# Interface mutations in an antibody Fv designed against 6-carboxy-5,6,7,8-tetrahydropterin synthase

The target was 6-carboxy-5,6,7,8-tetrahydropterin synthase from Escherichia coli O157:H7.

Target sequence (residues unprefixed): MMSTTLFKDFTFEAAHRLPHVPEGHKCGRLHGHSFMVRLEITGEVDPHTGWIIDFAELKAAFKPTYERLDHHYLNDIPGLENPTSEVLAKWIWDQVKPVVPLLSAVMVKETCTAGCIYRGE

Starting Fv (H: heavy, L: light, each numbered sequentially): VH: QVQLVQSGAEVKKPGASVKVSCKAFGYTSTSSLSHWVRQAPGQGLEWVGWIIPKEALTNYAQKFQGRVTMTRDTSISTAYMELSRLRSDDTAVYYCARKIAGIENAYIWGQGTMVTVSS VL: DIQMTQSPSSVSASVGDRVTIACRASESIDIALNWYQQRPGKAPQLLIYAADDLQSGVPSRFSGSGSGTDFTLTINSLQPEDFATYYCQQFYIDPKTFGGGTKLEIK

Backbone model:
Amino acid sequence: MMSTTLFKDFTFEAAHRLPHVPEGHKCGRLHGHSFMVRLEITGEVDPHTGWIIDFAELKAAFKPTYERLDHHYLNDIPGLENPTSEVLAKWIWDQVKPVVPLLSAVMVKETCTAGCIYRGE
Amino acid sequence: QVQLVQSGAEVKKPGASVKVSCKAFGYTSTSSLSHWVRQAPGQGLEWVGWIIPKEALTNYAQKFQGRVTMTRDTSISTAYMELSRLRSDDTAVYYCARKIAGIENAYIWGQGTMVTVSS
Amino acid sequence: DIQMTQSPSSVSASVGDRVTIACRASESIDIALNWYQQRPGKAPQLLIYAADDLQSGVPSRFSGSGSGTDFTLTINSLQPEDFATYYCQQFYIDPKTFGGGTKLEIK
């Protein structure tokens, strides 16, 4: 059976700093920043519904995690004391994977670091 | 329903300070950023800065660094912006704005506070 | 700081017309661009979030597009209530800068 990957993009704004970048680096200072998060879901399309998962259900499953991030200071969130794209992608995976078992990737993009795609371990 | 209500208009002399308040009704998350934006008469919008009420963390546009102080009282869901050493080009409407929590794309703005600086 | 250049600064148009407003960022902001509508004497209201995502309650005649540095707001079939000033704003990184505005006037 052929599997399909769908995705949904979310954008949030948060304050953060990257405490371990070289001295004088702009990302070492507290600043507000937007983030794009892509959740990828891989599985078989249900022949009755035509979906892998309803987007409304994915959105609802992500909502608690989204609300912890959006418009908050990331560095005060346990596990995000050093909130690089890589750390954030893995952290989001760890929050979402248990409630969305078909989650296959988390992508994070921001200005201070390259984007990161986390696919689990 | 969420509403931001700002304090009333102020007339100030050069060199004075002004403190504008922005009280949230309905939804009262103390963790979310509150932005401040101003608009001089007949001019465009200019970002002043933000505050995260829970941590009292702030970031200000460089133009206002040293003259603006943003604070809050989370017990009454109110954010404040104080601008000191006022000059005539600080005459503007000052707005607070914040995003309503959740994934829904909803930003709400206060009604604005006119601050007039004249000798 | 990221500079936002908005064009045109004003547009005269008639009810039923299609209008396009451009916004250009001095460096890439990905999709982190909002569009606001401001009627005279009123606070700005969010119209479009993150380049192309219409705010709840915004009529479908409004649309946004673009990514990177070049963004467009389009209003199809203008209505009398659409005559206002429109601002773009980047929210990619602090400071959150605005475009200079586009005043849309009745012809």

All structures were computer models, and effects on binding were predicted from them rather than measured.

## 1. H:K99T/L:D30E/L:Y92H

The variant H:K99T/L:D30E/L:Y92H was predicted to be neutral and was not kept. In CDR-H3, H:T99 still touched H71 but lacked the lysine's salt bridge to D70 and hydrogen bond to Y66. The longer L:E30 preserved the K109 salt bridge and reached T111 and C112, while L:H92 traded T111 packing for another hydrogen bond to S34. Gains and losses may have cancelled.

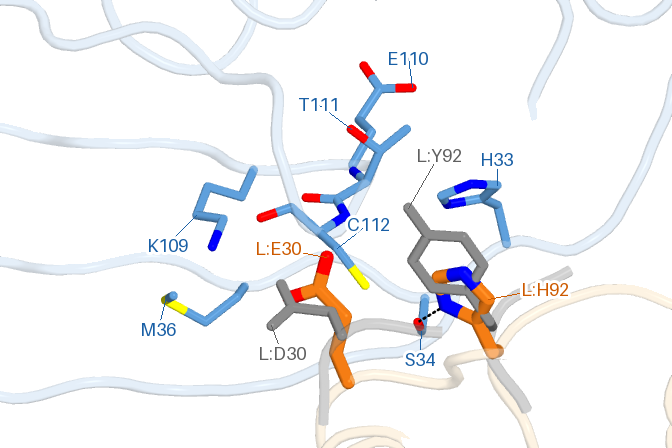
L:Y92H and L:D30E near S34, K109, T111 and C112, with old side chains gray, new ones orange and target residues blue. The close-ups each come from a single predicted structure, whose polar contacts are dashed; only those that persist from model to model count as bonds in the text.

## 2. H:S31D/H:I103W

H:S31D/H:I103W came out ahead in the prediction and became the parent sequence. In CDR-H3, tryptophan retained the isoleucine's contacts with F10, K59 and Y66 and added the helix residues F62 and K63. H:D31 in CDR-H1 lost the serine's hydrogen bond to H72. The broad indole, well suited to aromatic rings and the aliphatic stems of lysines, was the likelier contributor, although neither mutation was tested alone.

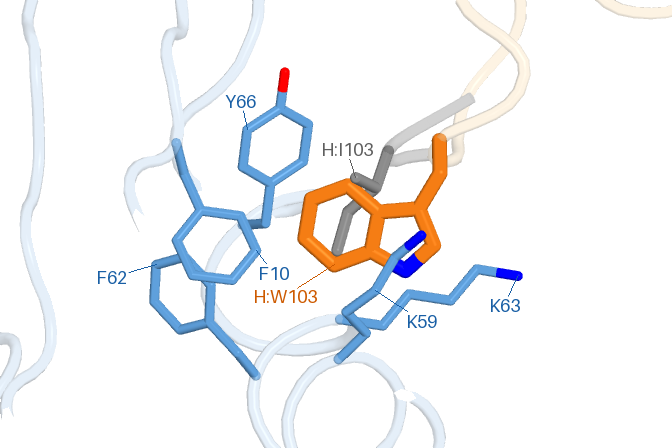
H:I103W beside F10, K59, F62, K63 and Y66.

## 3. H:L33F/H:A106Q/L:A32F

H:L33F/H:A106Q/L:A32F was predicted to be beneficial and was carried forward. In CDR-H1, H:F33 gave up a backbone hydrogen bond to H71 but extended its packing to E13, A14 and A15. In CDR-L1, where alanine had only grazed S34, L:F32 covered T11, S34, F35 and M36. H:Q106 made no persistent contact. Both rings plausibly filled unused space over the target's strands.

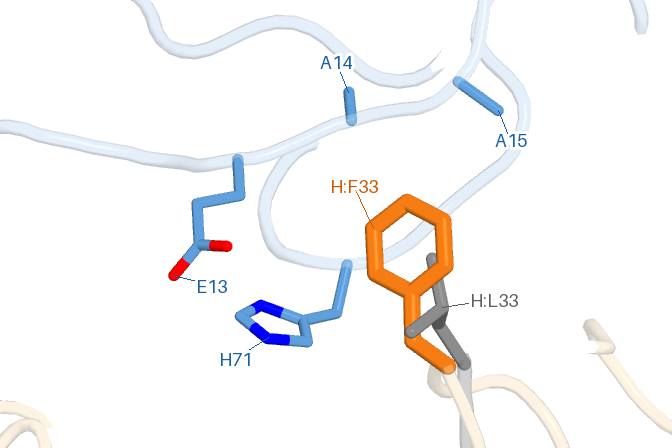
H:L33F with E13, A14, A15 and H71.

## 4. H:S32Y/H:L57F/H:N105S/L:Y92L

The prediction placed H:S32Y/H:L57F/H:N105S/L:Y92L level with the parent sequence, which was retained. The larger rings found no new partners: H:Y32 still lay against H71, and H:F57 against L30 and Y73. H:S105 lost only a marginal contact with Y66. In CDR-L3, L:L92 shifted its packing from T111 to H33 and kept the backbone hydrogen bond to S34.

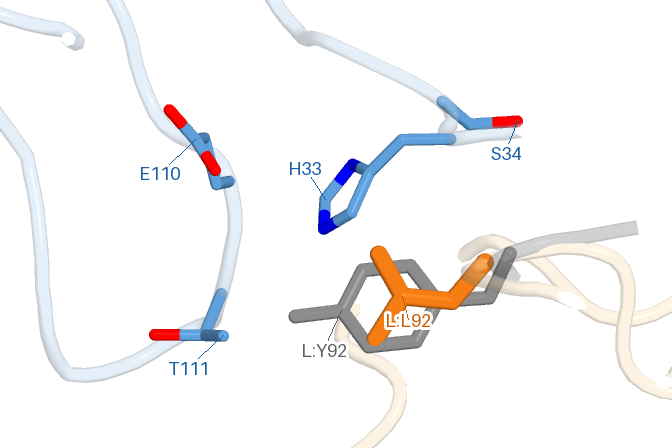
L:Y92L near H33, S34, E110 and T111.

## 5. H:S32Y/H:L57F/H:G102F

H:S32Y/H:L57F/H:G102F was predicted to be neutral and was set aside. H:Y32 and H:F57 again touched the same residues as the side chains they replaced. H:F102 in CDR-H3 rested against K63, Y66 and E67, where glycine had scarcely reached Y66. That added packing may have been offset elsewhere, as H:F33 lost contact with E13 and H:W50 with L30.

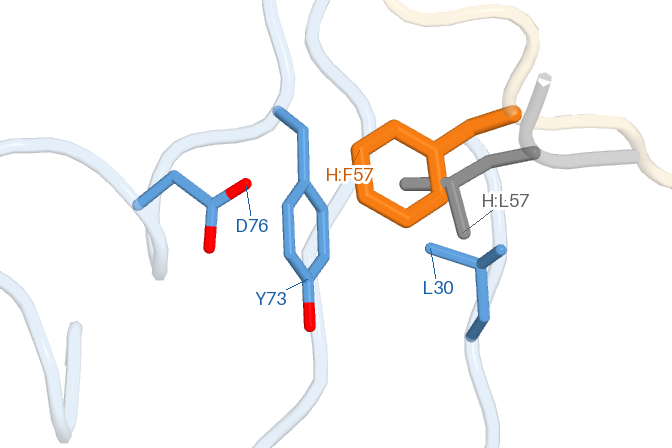
H:L57F alongside L30, Y73 and D76.

## 6. H:N59L/H:K99Y/H:W103I/L:F32T

H:N59L/H:K99Y/H:W103I/L:F32T came out behind in the prediction and was discarded. H:I103 held none of the tryptophan's contacts, and L:T32 kept only S34 from the phenylalanine's strand patch. H:Y99 hydrogen-bonded to D70 but, being uncharged, could not replace the salt bridge. H:L59 stayed peripheral. The removal of two broadly packed rings probably accounted for much of the decline.

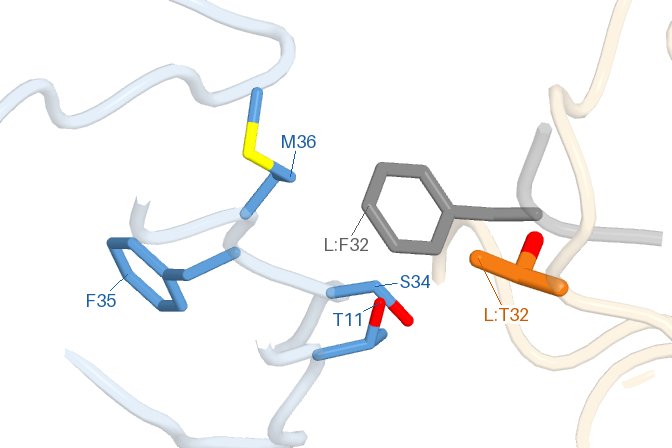
L:F32T next to T11, S34, F35 and M36.

## 7. H:I52L/L:I31E/L:Y92L/L:I93T

Predicted to be beneficial, H:I52L/L:I31E/L:Y92L/L:I93T became the parent sequence. In CDR-H2, H:L52 added H72 to the existing Y73 contact, and nearby H:E55 exchanged an unfavorable approach to the like-charged D76 for hydrogen bonds to H72 and the Y73 backbone. L:T93 gave up packing against H31, H33 and T111, but its hydroxyl bonded to the G32 backbone. L:E31 loosened the contact with M36, and L:L92 again moved from T111 to H33. The new hydrogen bonds may explain the gain, though no single mutation could be credited.

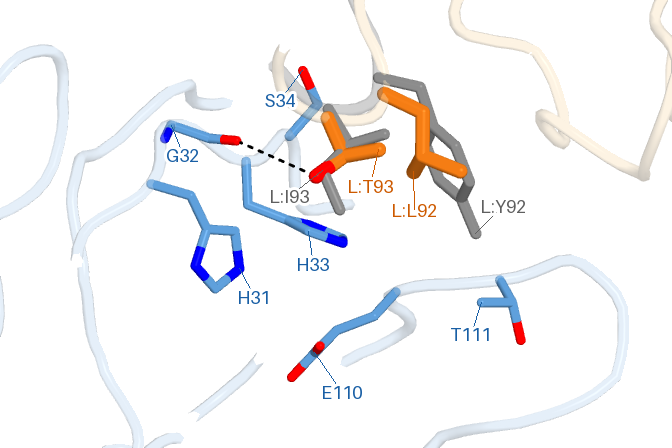
L:Y92L and L:I93T near H31, G32, H33, S34 and T111.

## 8. H:F33V/H:N105Y/L:D94Y

H:F33V/H:N105Y/L:D94Y was predicted to be strongly deleterious and was rejected. The complex could not be modelled reliably, so only the former contacts offered clues. H:F33 had covered E13, A14, A15 and H71, L:D94 in CDR-L3 had bonded to the G32 backbone through both main chain and side chain, and H:N105 had been marginal. Valine may have left a gap, and either tyrosine may have crowded the interface.

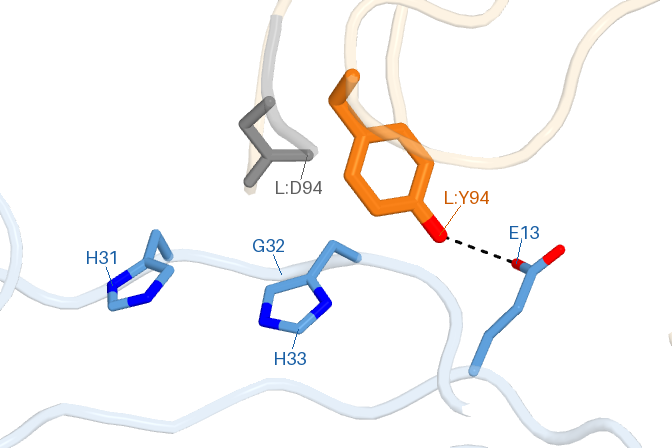
L:D94Y with E13, H31, G32 and H33.

## 9. H:L57I/L:F91Q

H:L57I/L:F91Q fell behind the parent sequence in the prediction and was dropped. H:I57 preserved the contacts with L30 and Y73. In CDR-L3, L:Q91 kept a backbone hydrogen bond to S34 but lost the ring's packing against E13 and S34. Elsewhere, H:K99 switched its salt bridge from D70 to E13, and H:L52 left H72 and Y73. New CDR-H3 contacts with D70 and H71 apparently did not compensate.

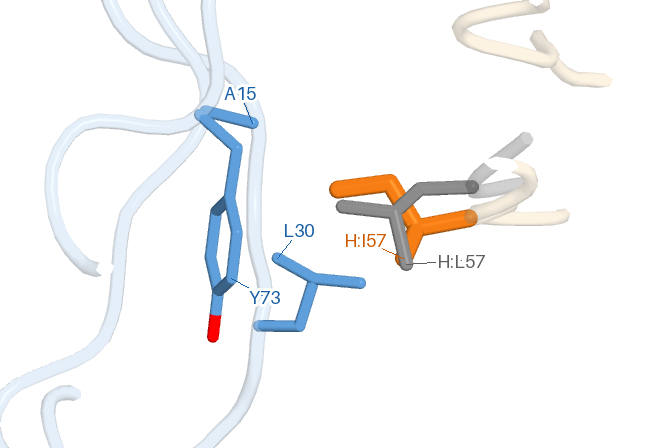
H:L57I beside A15, L30 and Y73.

## 10. H:Y107N/L:D30I/L:E31K/L:F32H

The variant H:Y107N/L:D30I/L:E31K/L:F32H was predicted to be deleterious and was not adopted. The short H:N107 in CDR-H3 lost the tyrosine's hydrogen bonds to E13 and H71. In CDR-L1, L:I30 touched T111 and C112 but forfeited the K109 salt bridge, L:K31 had no lasting contact, and L:H32 reached only S34. Both polar and packing losses probably contributed.

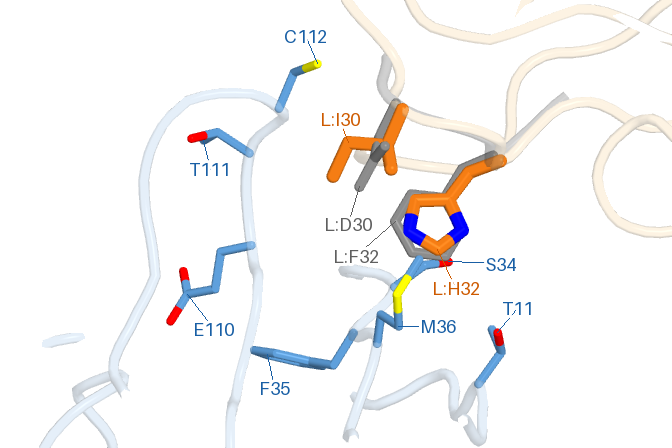
L:F32H and L:D30I near T11, S34, F35, T111 and C112.

## 11. H:K54N/H:L57M/H:K99S/L:D94Y

H:K54N/H:L57M/H:K99S/L:D94Y came out far behind in the prediction and was discarded. Its placement on the target was too uncertain to assign contacts. Previously, H:K54 had only brushed H72 and H:L57 had lain against L30 and Y73, whereas H:K99 had paired with D70 and L:D94 with G32. The recurrence of L:D94Y from variant 8 suggested, without proving, that tyrosine fitted poorly beside G32.

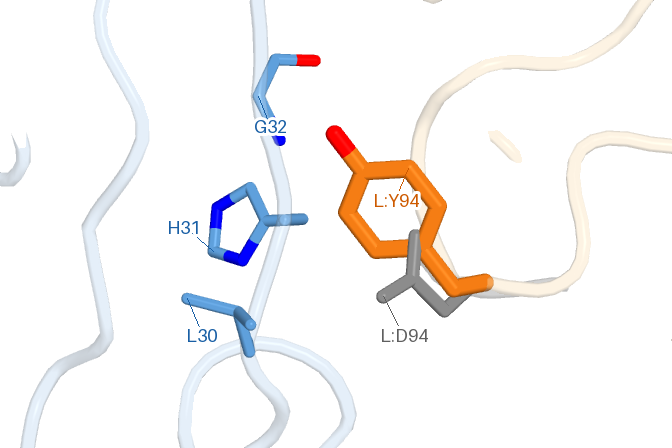
L:D94Y near L30, H31 and G32, with the old binder superimposed on the new pose.

## 12. H:E55V/H:N59Y/L:F32E

A strongly deleterious effect was predicted for H:E55V/H:N59Y/L:F32E, so the parent sequence stood. The nonpolar H:V55 could not reproduce the glutamate's hydrogen bonds to H72 and Y73. L:E32 retained S34 but lost T11 and F35, placing a charge where a ring had packed. These losses seemingly outweighed the firmer contact of H:Y59 with H31.

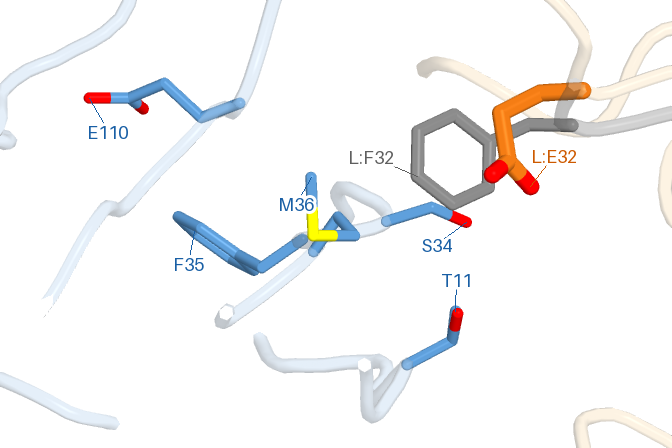
L:F32E with T11, S34, F35, M36 and E110.

## 13. H:W50Q/H:K99Y/H:W103A/L:T93Y

H:W50Q/H:K99Y/H:W103A/L:T93Y trailed far behind in the prediction and was rejected. No dependable bound arrangement emerged. The mutations removed the H:W50 ring from A15, L30 and G32 and the H:W103 ring from F10 and the helix, along with the charge facing D70 and the threonine bonded to G32. Too many supports were probably withdrawn at once.

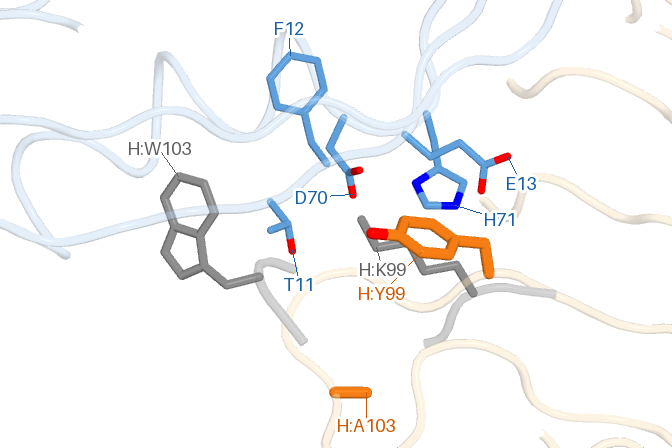
H:K99Y and H:W103A with T11, F12, E13, D70 and H71, the old binder overlaid on the new pose.

## 14. H:D31Q/L:F91K

H:D31Q/L:F91K was predicted to be neutral and was not carried forward. H:Q31 lay against H72, as the aspartate had. L:K91 lost the ring's packing but kept the backbone hydrogen bond to S34 and formed a salt bridge with E13, which lost its bond to L:Y49. Charge pairing may have supplied compensation that the glutamine in variant 9 lacked.

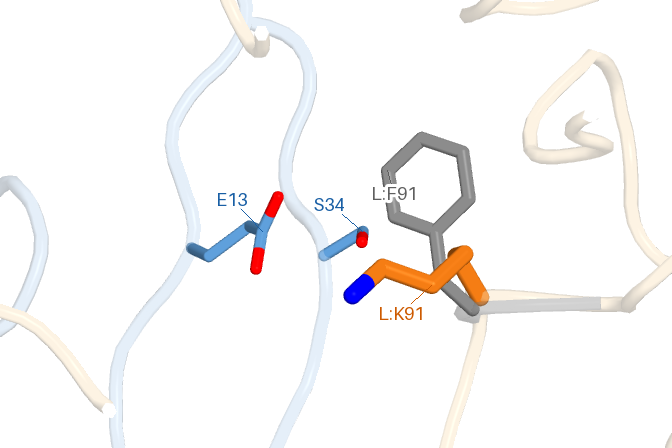
L:F91K beside E13 and S34.

## 15. H:Y107F/L:D30I/L:F32A/L:L92R

H:Y107F/L:D30I/L:F32A/L:L92R was predicted to be deleterious, leaving the parent sequence unchanged. Without a hydroxyl, H:F107 still touched H71 but no longer hydrogen-bonded to it or to E13. L:I30 replaced the K109 salt bridge with nonpolar contact, and L:A32 largely vacated the strand patch. L:R92 exchanged H33 packing for extra hydrogen bonds to S34 and the E110 backbone, apparently an insufficient return.

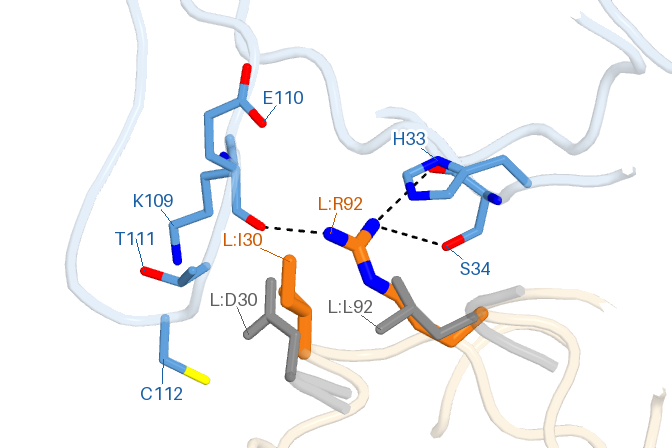
L:L92R and L:D30I near H33, S34, K109, E110 and T111.

## Final design and target preferences

Variant 7 was the best design overall. It came out far ahead of the starting Fv in the prediction, with a confidently modelled interface, and carried H:S31D/H:L33F/H:I52L/H:I103W/H:A106Q and L:I31E/L:A32F/L:Y92L/L:I93T.

Final sequence: VH: QVQLVQSGAEVKKPGASVKVSCKAFGYTSTDSFSHWVRQAPGQGLEWVGWILPKEALTNYAQKFQGRVTMTRDTSISTAYMELSRLRSDDTAVYYCARKIAGWENQYIWGQGTMVTVSS VL: DIQMTQSPSSVSASVGDRVTIACRASESIDEFLNWYQQRPGKAPQLLIYAADDLQSGVPSRFSGSGSGTDFTLTINSLQPEDFATYYCQQFLTDPKTFGGGTKLEIK

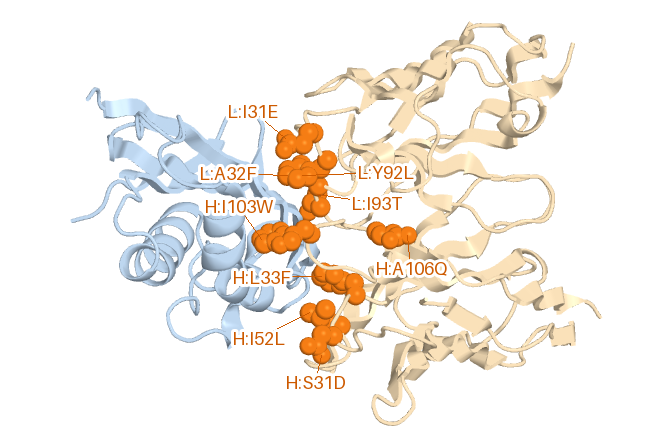
The final complex, with the target pale blue, the binder pale orange and side chains that differ from the start as orange spheres.

Because mutations were always combined, the preferences at single positions remain inferences. The predictions favored aromatic side chains on three patches: H:W103 against F10 and the K59–Y66 helix, H:F33 over E13–A15 and H71, and L:F32 across T11, S34 and F35. H:W50, H:L52 and H:L57 supplied further hydrophobic packing around L30, H72 and Y73.

Around these patches, the favored design placed matched polar groups: L:D94 and L:T93 at the G32 backbone, H:E55 at H72 and Y73, the H:Y107 hydroxyl between E13 and H71, and an acid at L:30 facing K109. H:K99 paired with D70, although threonine was tolerated there in one combination. L:91 accepted either phenylalanine or a lysine paired with E13, and the backbone bond from L:92 to S34 persisted with every side chain tried.

The predictions disfavored variants that put a smaller or polar residue at L:32, removed either interface tryptophan, lost the H:Y107 hydroxyl together with the L:30 acid, or introduced tyrosine at L:94. Extra rings at H:32, H:57 and H:102 brought no net predicted benefit. Added bulk appeared most useful where it covered new target surface while leaving the neighboring packing largely intact.